User: The target is a GNAT family acetyltransferase from Gammaproteobacteria: MNIEYRFIDVETDYETCYEFRKDAYFCSFATYQGFETFIEGYKERLLERIHHPDWFYFHLWYGGRIIGQLEFRCFSTLKKTGYLHLIYLAAEYRGMGLAGELERFIAGRLMEKGCQYCLLSVSRSNQRTLIHYAKFGWHYDSPNPKHDTTDFYLRVLSE

The starting antibody Fv is: VH: QVQLQQSGAELVKPGASVKLSCKASGYDSPNYRFHWVKQRPGQGLEWIGEILVENGFKNYNQIFEGKATLTVDKSSTTAYLQLSSLTSEDSAVYYCARSLFFTAPLDYWGQGTSVTVSS VL: DIVMTQSPSSLTVTAGEKVTMTCKSSQSLDEEDLDDFRSTWYQQIPGQPPKLLIYWMSKKSSGVPDRFTGSGSGTDFTLTISSVQAEDLAVYYCQNSFGDSTTFGVGTKLELK

Co-folded model of the target and the binder:
Amino acid sequence: MNIEYRFIDVETDYETCYEFRKDAYFCSFATYQGFETFIEGYKERLLERIHHPDWFYFHLWYGGRIIGQLEFRCFSTLKKTGYLHLIYLAAEYRGMGLAGELERFIAGRLMEKGCQYCLLSVSRSNQRTLIHYAKFGWHYDSPNPKHDTTDFYLRVLSE
Amino acid sequence: QVQLQQSGAELVKPGASVKLSCKASGYDSPNYRFHWVKQRPGQGLEWIGEILVENGFKNYNQIFEGKATLTVDKSSTTAYLQLSSLTSEDSAVYYCARSLFFTAPLDYWGQGTSVTVSS
Amino acid sequence: DIVMTQSPSSLTVTAGEKVTMTCKSSQSLDEEDLDDFRSTWYQQIPGQPPKLLIYWMSKKSSGVPDRFTGSGSGTDFTLTISSVQAEDLAVYYCQNSFGDSTTFGVGTKLELK
Repeated sequence: MNIEYRFIDVETDYETCYEFRKDAYFCSFATYQGFETFIEGYKERLLERIHHPDWFYFHLWYGGRIIGQLEFRCFSTLKKTGYLHLIYLAAEYRGMGLAGELERFIAGRLMEKGCQYCLLSVSRSNQRTLIHYAKFGWHYDSPNPKHDTTDFYLRVLSE
Repeated sequence: QVQLQQSGAELVKPGASVKLSCKASGYDSPNYRFHWVKQRPGQGLEWIGEILVENGFKNYNQIFEGKATLTVDKSSTTAYLQLSSLTSEDSAVYYCARSLFFTAPLDYWGQGTSVTVSS
Repeated sequence: DIVMTQSPSSLTVTAGEKVTMTCKSSQSLDEEDLDDFRSTWYQQIPGQPPKLLIYWMSKKSSGVPDRFTGSGSGTDFTLTISSVQAEDLAVYYCQNSFGDSTTFGVGTKLELK
């Protein structure tokens, strides 16, 4: 299955970004409650950051369709550490063995920038996602003091 | 229980090299890192660098590049600090410490190893 | 690199007094997703290795007495000892773990009268 990774075209494809974030939000929290506050300012942040060399915003393309979205970055102040904001596949493309390719792509881009580690925040109640992250080398790090229902997970980047 | 056991005191001549060791009782986290910290008599703490046990990834304080070399033996969970081209400025106590997660609180420290460079 | 500036360099106080010491970073330690991983404090009793006191700005390490508190924001961080005890005689170091290398402040020496 040949996936093409393209930088997000915010002006053309923002509606897709919004809908993917909305579905990802529901997958994480089993509700849309709070989503309007969560998504506030998202388009403006995408436009501001899309060409920044340390921020990565990709759409995954297959058969002329956008099938997923990646959002990740290198921290500016935290030594050699990246952060994974979003790894998303549309529902009909989940469970097809694509997750490993996406994890390798993210790791590769971060390592090119000199990162040795990657961090993410995930709901501690999201057991399916936690099982997925454990499978791809993510390990529990610490609670997230800012968001009391989530924990940080750390991955040591390797090829 | 975490215990970091450092090698014994060293008395060395200027221009020589020395290799210090720090042994942990084991590790159970892929995020386990050894850190090395220098402290001259009556002076503060100076971070030398860190090394990840899992794969040997290392990061140095820029001022110690060329002076310090960090290595680790994963099977024995032992970290090494090699100091080269010794001068009197290298006379200090050298601590090892560990961290288990990013933002790196150094939650356990070794007893320290004294290095004396005598002319 | 981030420079950590501690003040004062030393304090002489009477047992039971409240003590405040500060640490200032040369650039903001705030990071959008990691605000709480900003500063760490260590205690070093003479002749001993350093010991972790406070991490994540305000979280106490195991066994640290309630009289120790950490706080701060942006570039300014504070360690407070609400009622100094004799066993608190030590040098206190702040640490930054952000940036390309870990850096320590030069220390604040606490002495009792």

Where does it sit?

Reply: It covers several target strands and nearby loops, where hydrophobic Phe75, Leu78, Tyr117, Leu119, Phe152, Leu154 and Val156 lie alongside charged Arg73, Lys79 and Asp141. H: and L: mark the antibody's heavy and light chains, each numbered sequentially; unprefixed residues are the target's. Every structure and binding outcome here is computed rather than measured.

User: Is H:L52M with H:F57W and L:D35M an upgrade?

Reply: No, a predicted downgrade. In CDR-H2, H:Leu52 and H:Phe57 both rest against Val156. Their replacements touch Tyr117, and the tryptophan keeps Gln116, but neither holds Val156. L:Met35 only grazes Lys146, like the aspartate. The backbone hydrogen bond from L:Gly99 to Lys79 also disappears. No single mutation can be blamed.

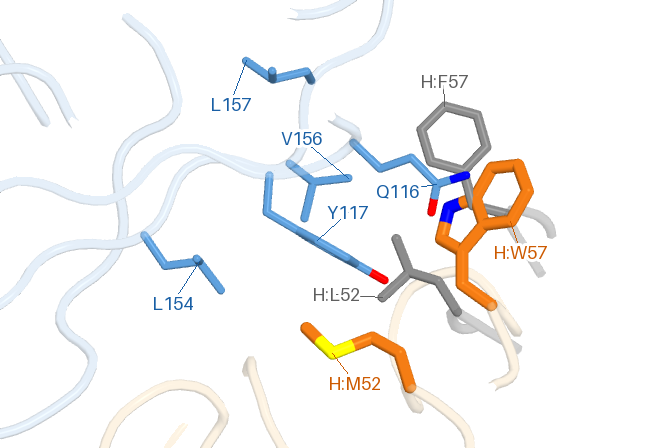
H:F57W and H:L52M near Gln116, Tyr117 and Val156, with old side chains gray, new ones orange and target residues blue. Throughout, dashed lines are the polar contacts of just the one model drawn; the text counts only contacts that most of the models share.

User: How would L:L34I change the interaction with the target?

Reply: It likely wouldn't change predicted binding. This CDR-L1 residue keeps Phe75 and Phe152 while losing Leu119, and L:Gly99 loses its bond to Lys79. Covering the two aromatic rings may be enough here.

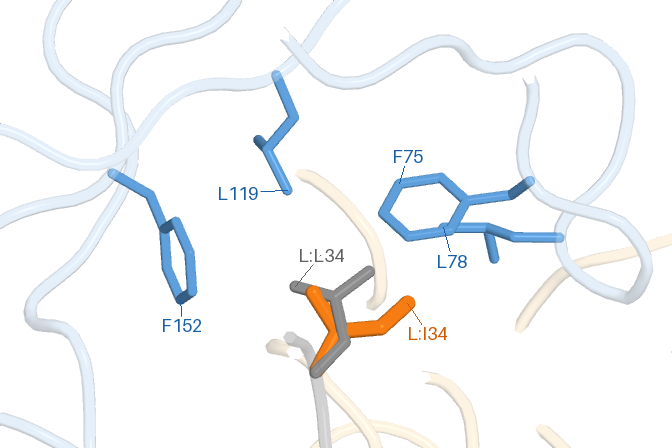
L:L34I beside Phe75, Leu119 and Phe152.

User: Tell me plainly whether H:L52R helps or harms binding.

Reply: Neither, really, in the prediction. Arginine gives up leucine's packing against Tyr117 and Val156, merely brushing Leu154 and Val156. Several CDR-H1 contacts go too, but new ones, including a hydrogen bond from H:Thr103 to Ser142, may compensate.

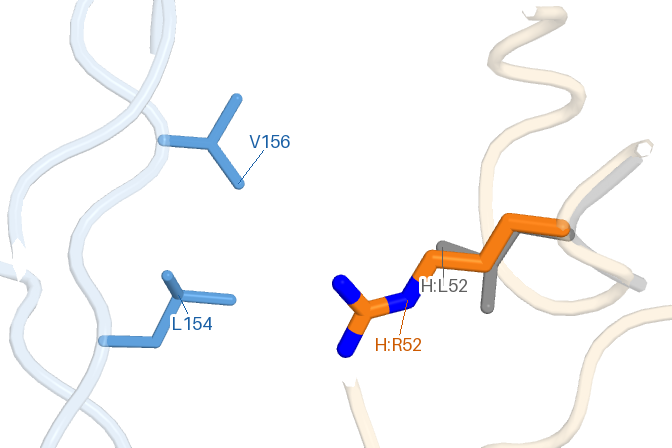
H:L52R near Leu154 and Val156, with the old binder laid onto the new pose.

User: Is the variant with L:E31D, L:D36L and L:F37N better, worse or the same?

Reply: Worse, as modelled. L:Asp31 keeps Phe75 but lacks glutamate's salt bridge to Arg73, and L:Asn37 loses phenylalanine's contact with Phe152. L:Leu36 settles against Pro145, which aspartate only skimmed, while L:Trp56 leaves Ser142 and Pro143. This trial cannot separate the mutations' effects.

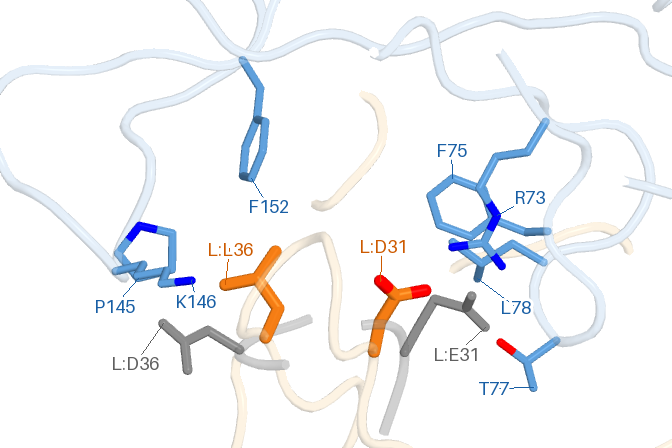
L:E31D and L:D36L with Arg73, Phe75 and Pro145.

User: Would H:E50Y, H:N55Y and H:F102K together be expected to raise or lower binding?

Reply: Lower it, most likely, and by a lot. The variant cannot be placed reliably, so its contacts are unknown. In the parent sequence, still the starting design, H:Glu50 pairs with Lys79, H:Asn55 grazes Val156, and H:Phe102 lies against Leu78, Leu119 and Leu154. Removing a salt bridge and putting a charge in a hydrophobic patch are both plausible costs.

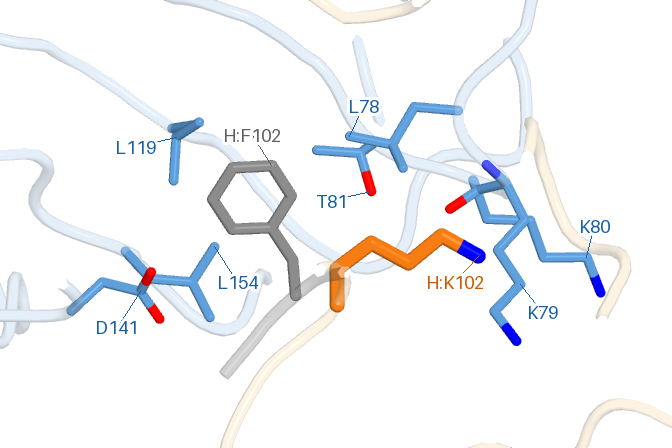
H:F102K laid onto the parent sequence's pose, near Leu78, Leu119 and Leu154.

User: Is H:F102I an upgrade?

Reply: Yes, a predicted upgrade. In CDR-H3, isoleucine keeps Leu119 and Leu154, trades Leu78 for Thr81 and Tyr117, and makes a backbone hydrogen bond to Asp141. Neighbouring H:Thr103 gains hydrogen bonds to Asp141 and Ser142, though some CDR-H1 packing is lost. A smaller side chain that stays hydrophobic may let the loop seat better. This becomes the parent sequence.

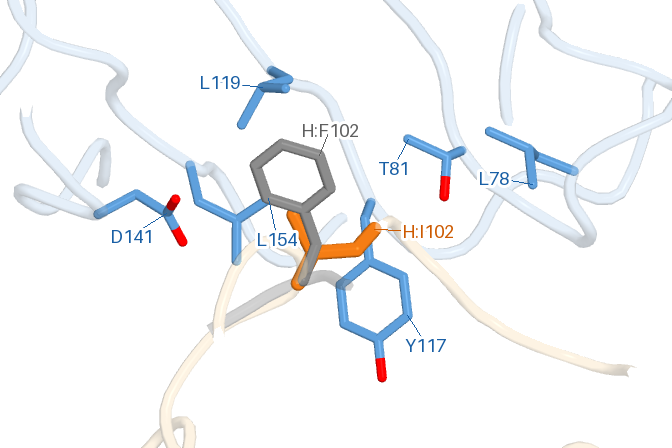
H:F102I among Thr81, Tyr117, Leu119, Asp141 and Leu154.

User: How would H:N31T, H:T103I and L:E31D change the interaction?

Reply: They are predicted to strengthen it, and all carry forward. H:Thr31 packs against His139 and Leu154, where asparagine hardly reached His139. H:Ile103 exchanges threonine's hydrogen bonds for contact with Leu78. L:Asp31 keeps Phe75, leaves Tyr83, and gains an Arg73 salt bridge and a backbone hydrogen bond to Lys146. The pose shifts, and L:Glu32 pairs with Arg49.

Credit belongs to the set. L:E31D accompanied the loss of the Arg73 bridge earlier, so its effect seems to depend on context.

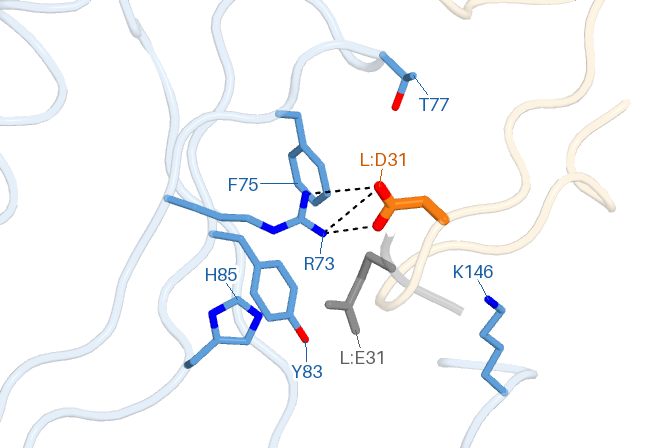
L:E31D with Arg73, Phe75, Tyr83 and Lys146.

User: Tell me plainly whether L:D31F with L:E32W and L:D33Q helps or harms.

Reply: It harms predicted binding badly. L:Asp31 and L:Asp33 both pair with Arg73, and L:Glu32 with Arg49; all those salt bridges vanish, as does L:Asp33's hydrogen bond to His85. L:Phe31 covers Phe75, Tyr83 and His85, L:Trp32 meets Lys146, and L:Gln33 makes only glancing contacts. Aromatic packing apparently cannot replace the charge pairing.

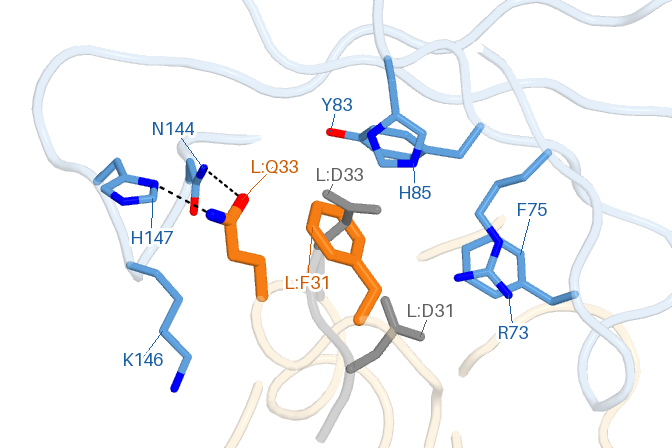
L:D33Q and L:D31F near Arg73, Phe75, Tyr83 and His85.

User: Is the H:N55K, H:F57Y and L:D35G variant better, worse or the same as the parent sequence?

Reply: Better, by prediction, and it becomes the parent sequence. H:Tyr57 retains phenylalanine's contacts with Gln116 and Val156, adds Leu157, and hydrogen bonds to that residue's backbone. H:Lys55 stays peripheral, and L:Gly35 largely gives up aspartate's contact with Lys146. The tyrosine hydroxyl is a plausible contributor, but this trial doesn't isolate it.

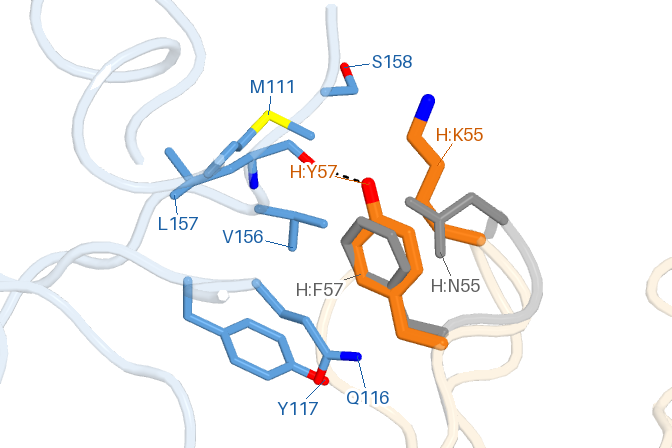
H:F57Y and H:N55K beside Gln116, Val156, Leu157 and Ser158.

User: Would L:L34V, L:D36L and L:F98L together be expected to raise or lower binding?

Reply: Lower it, most likely. The shorter L:Val34 keeps Phe75 but no longer reaches Leu78 or Phe152. In CDR-L3, L:Leu98 touches Leu78 instead of Thr77, and L:Asp31 loses its hydrogen bond to Thr77. Neither residue at L:36 makes steady contact. Thinner hydrophobic packing may contribute, though the mutations are confounded.

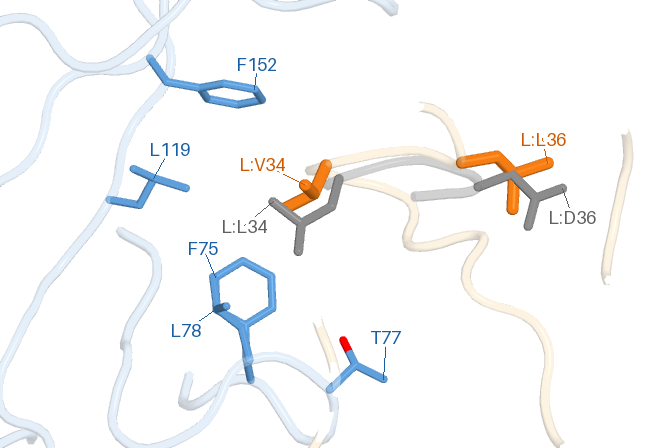
L:L34V and L:D36L with Phe75, Leu78 and Phe152.

User: Is H:Y57V an upgrade?

Reply: No, a computed downgrade. Valine keeps Gln116 but loses Val156, Leu157 and the hydrogen bond to the target backbone. H:Lys55 moves against Val156, apparently without making up the loss. This position seems to need more reach than valine offers.

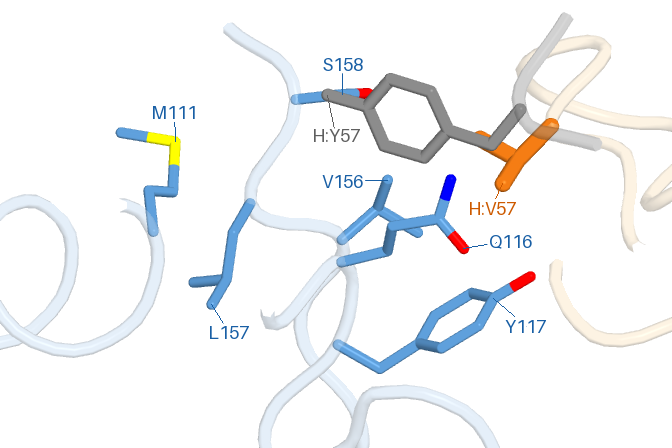
H:Y57V near Gln116, Val156 and Leu157.

User: How would L:F98L alone change the interaction?

Reply: It likely wouldn't change it, according to the prediction. Phenylalanine leans on Thr77, whereas leucine only brushes Thr77 and Leu78, and L:Asp31 again loses its Thr77 hydrogen bond. Those contacts look dispensable, which points toward L:L34V or L:D36L in the earlier combination.

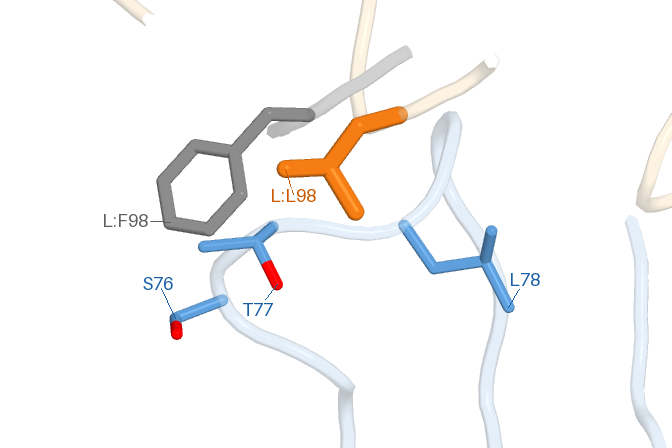
L:F98L beside Ser76, Thr77 and Leu78.

User: Tell me plainly whether H:F101S helps or harms.

Reply: Neither, really, as modelled. Serine keeps phenylalanine's contact with Asp141 and adds a hydrogen bond to it, while H:Ile103 gains Pro145 and Phe152. The ring seems unnecessary beside this acidic residue, yet the added contacts bring no clear gain. The parent sequence stays.

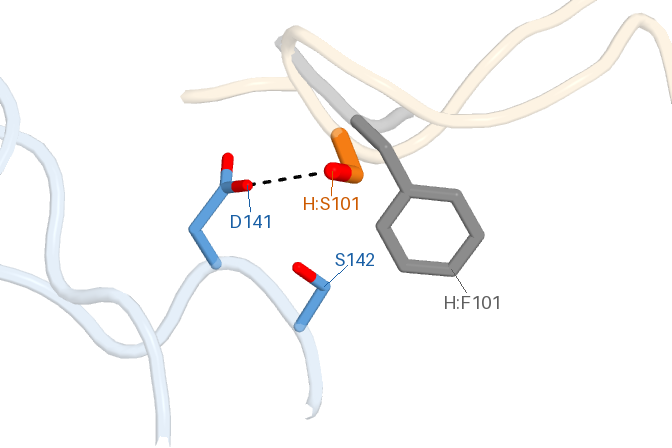
H:F101S beside Asp141 and Ser142.

User: Is L:D36L alone better, worse or the same?

Reply: Worse, in the prediction. Neither aspartate nor leucine touches the target steadily, so the contacts don't explain it. This mutation may also have contributed to the setbacks in both combinations that contained it.

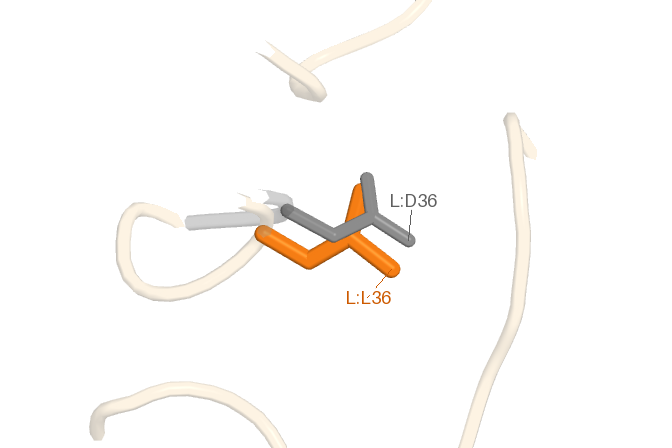
L:D36L, with no target residue close enough to draw.

User: Which design comes out best overall?

Reply: The one carrying H:N31T, H:N55K, H:F57Y, H:F102I, H:T103I, L:E31D and L:D35G. It is predicted to bind far better than the start, with a confidently modelled interface.

Its sequence is: VH: QVQLQQSGAELVKPGASVKLSCKASGYDSPTYRFHWVKQRPGQGLEWIGEILVEKGYKNYNQIFEGKATLTVDKSSTTAYLQLSSLTSEDSAVYYCARSLFIIAPLDYWGQGTSVTVSS VL: DIVMTQSPSSLTVTAGEKVTMTCKSSQSLDDEDLGDFRSTWYQQIPGQPPKLLIYWMSKKSSGVPDRFTGSGSGTDFTLTISSVQAEDLAVYYCQNSFGDSTTFGVGTKLELK

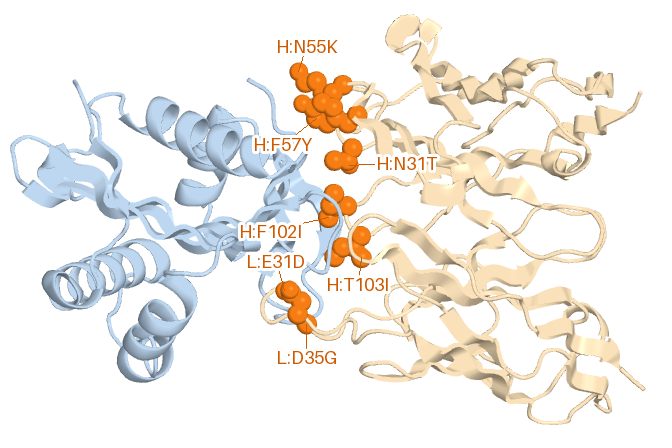
The whole final complex, with the target pale blue, the binder pale orange and side chains that differ from the start as orange spheres.

User: What does this target want from a binder?

Reply: The predictions favor a compact hydrophobic side chain at H:102, against Tyr117, Leu119 and Leu154; isoleucine there is the only improvement traced to a single mutation. They also favor acidic residues at L:31 to L:33 facing Arg73 and Arg49, tyrosine at H:57 reaching Val156 and Leu157, and leucine or isoleucine at L:34 over Phe75 and Phe152. Keeping H:Glu50 paired with Lys79 looks prudent, though it is never changed alone.

H:52, H:101 and L:98 each tolerate a substitution. The predictions argue against valine at H:57, leucine at L:36, replacing the acidic stretch with neutral, bulky residues and, less certainly, a positive charge at H:102.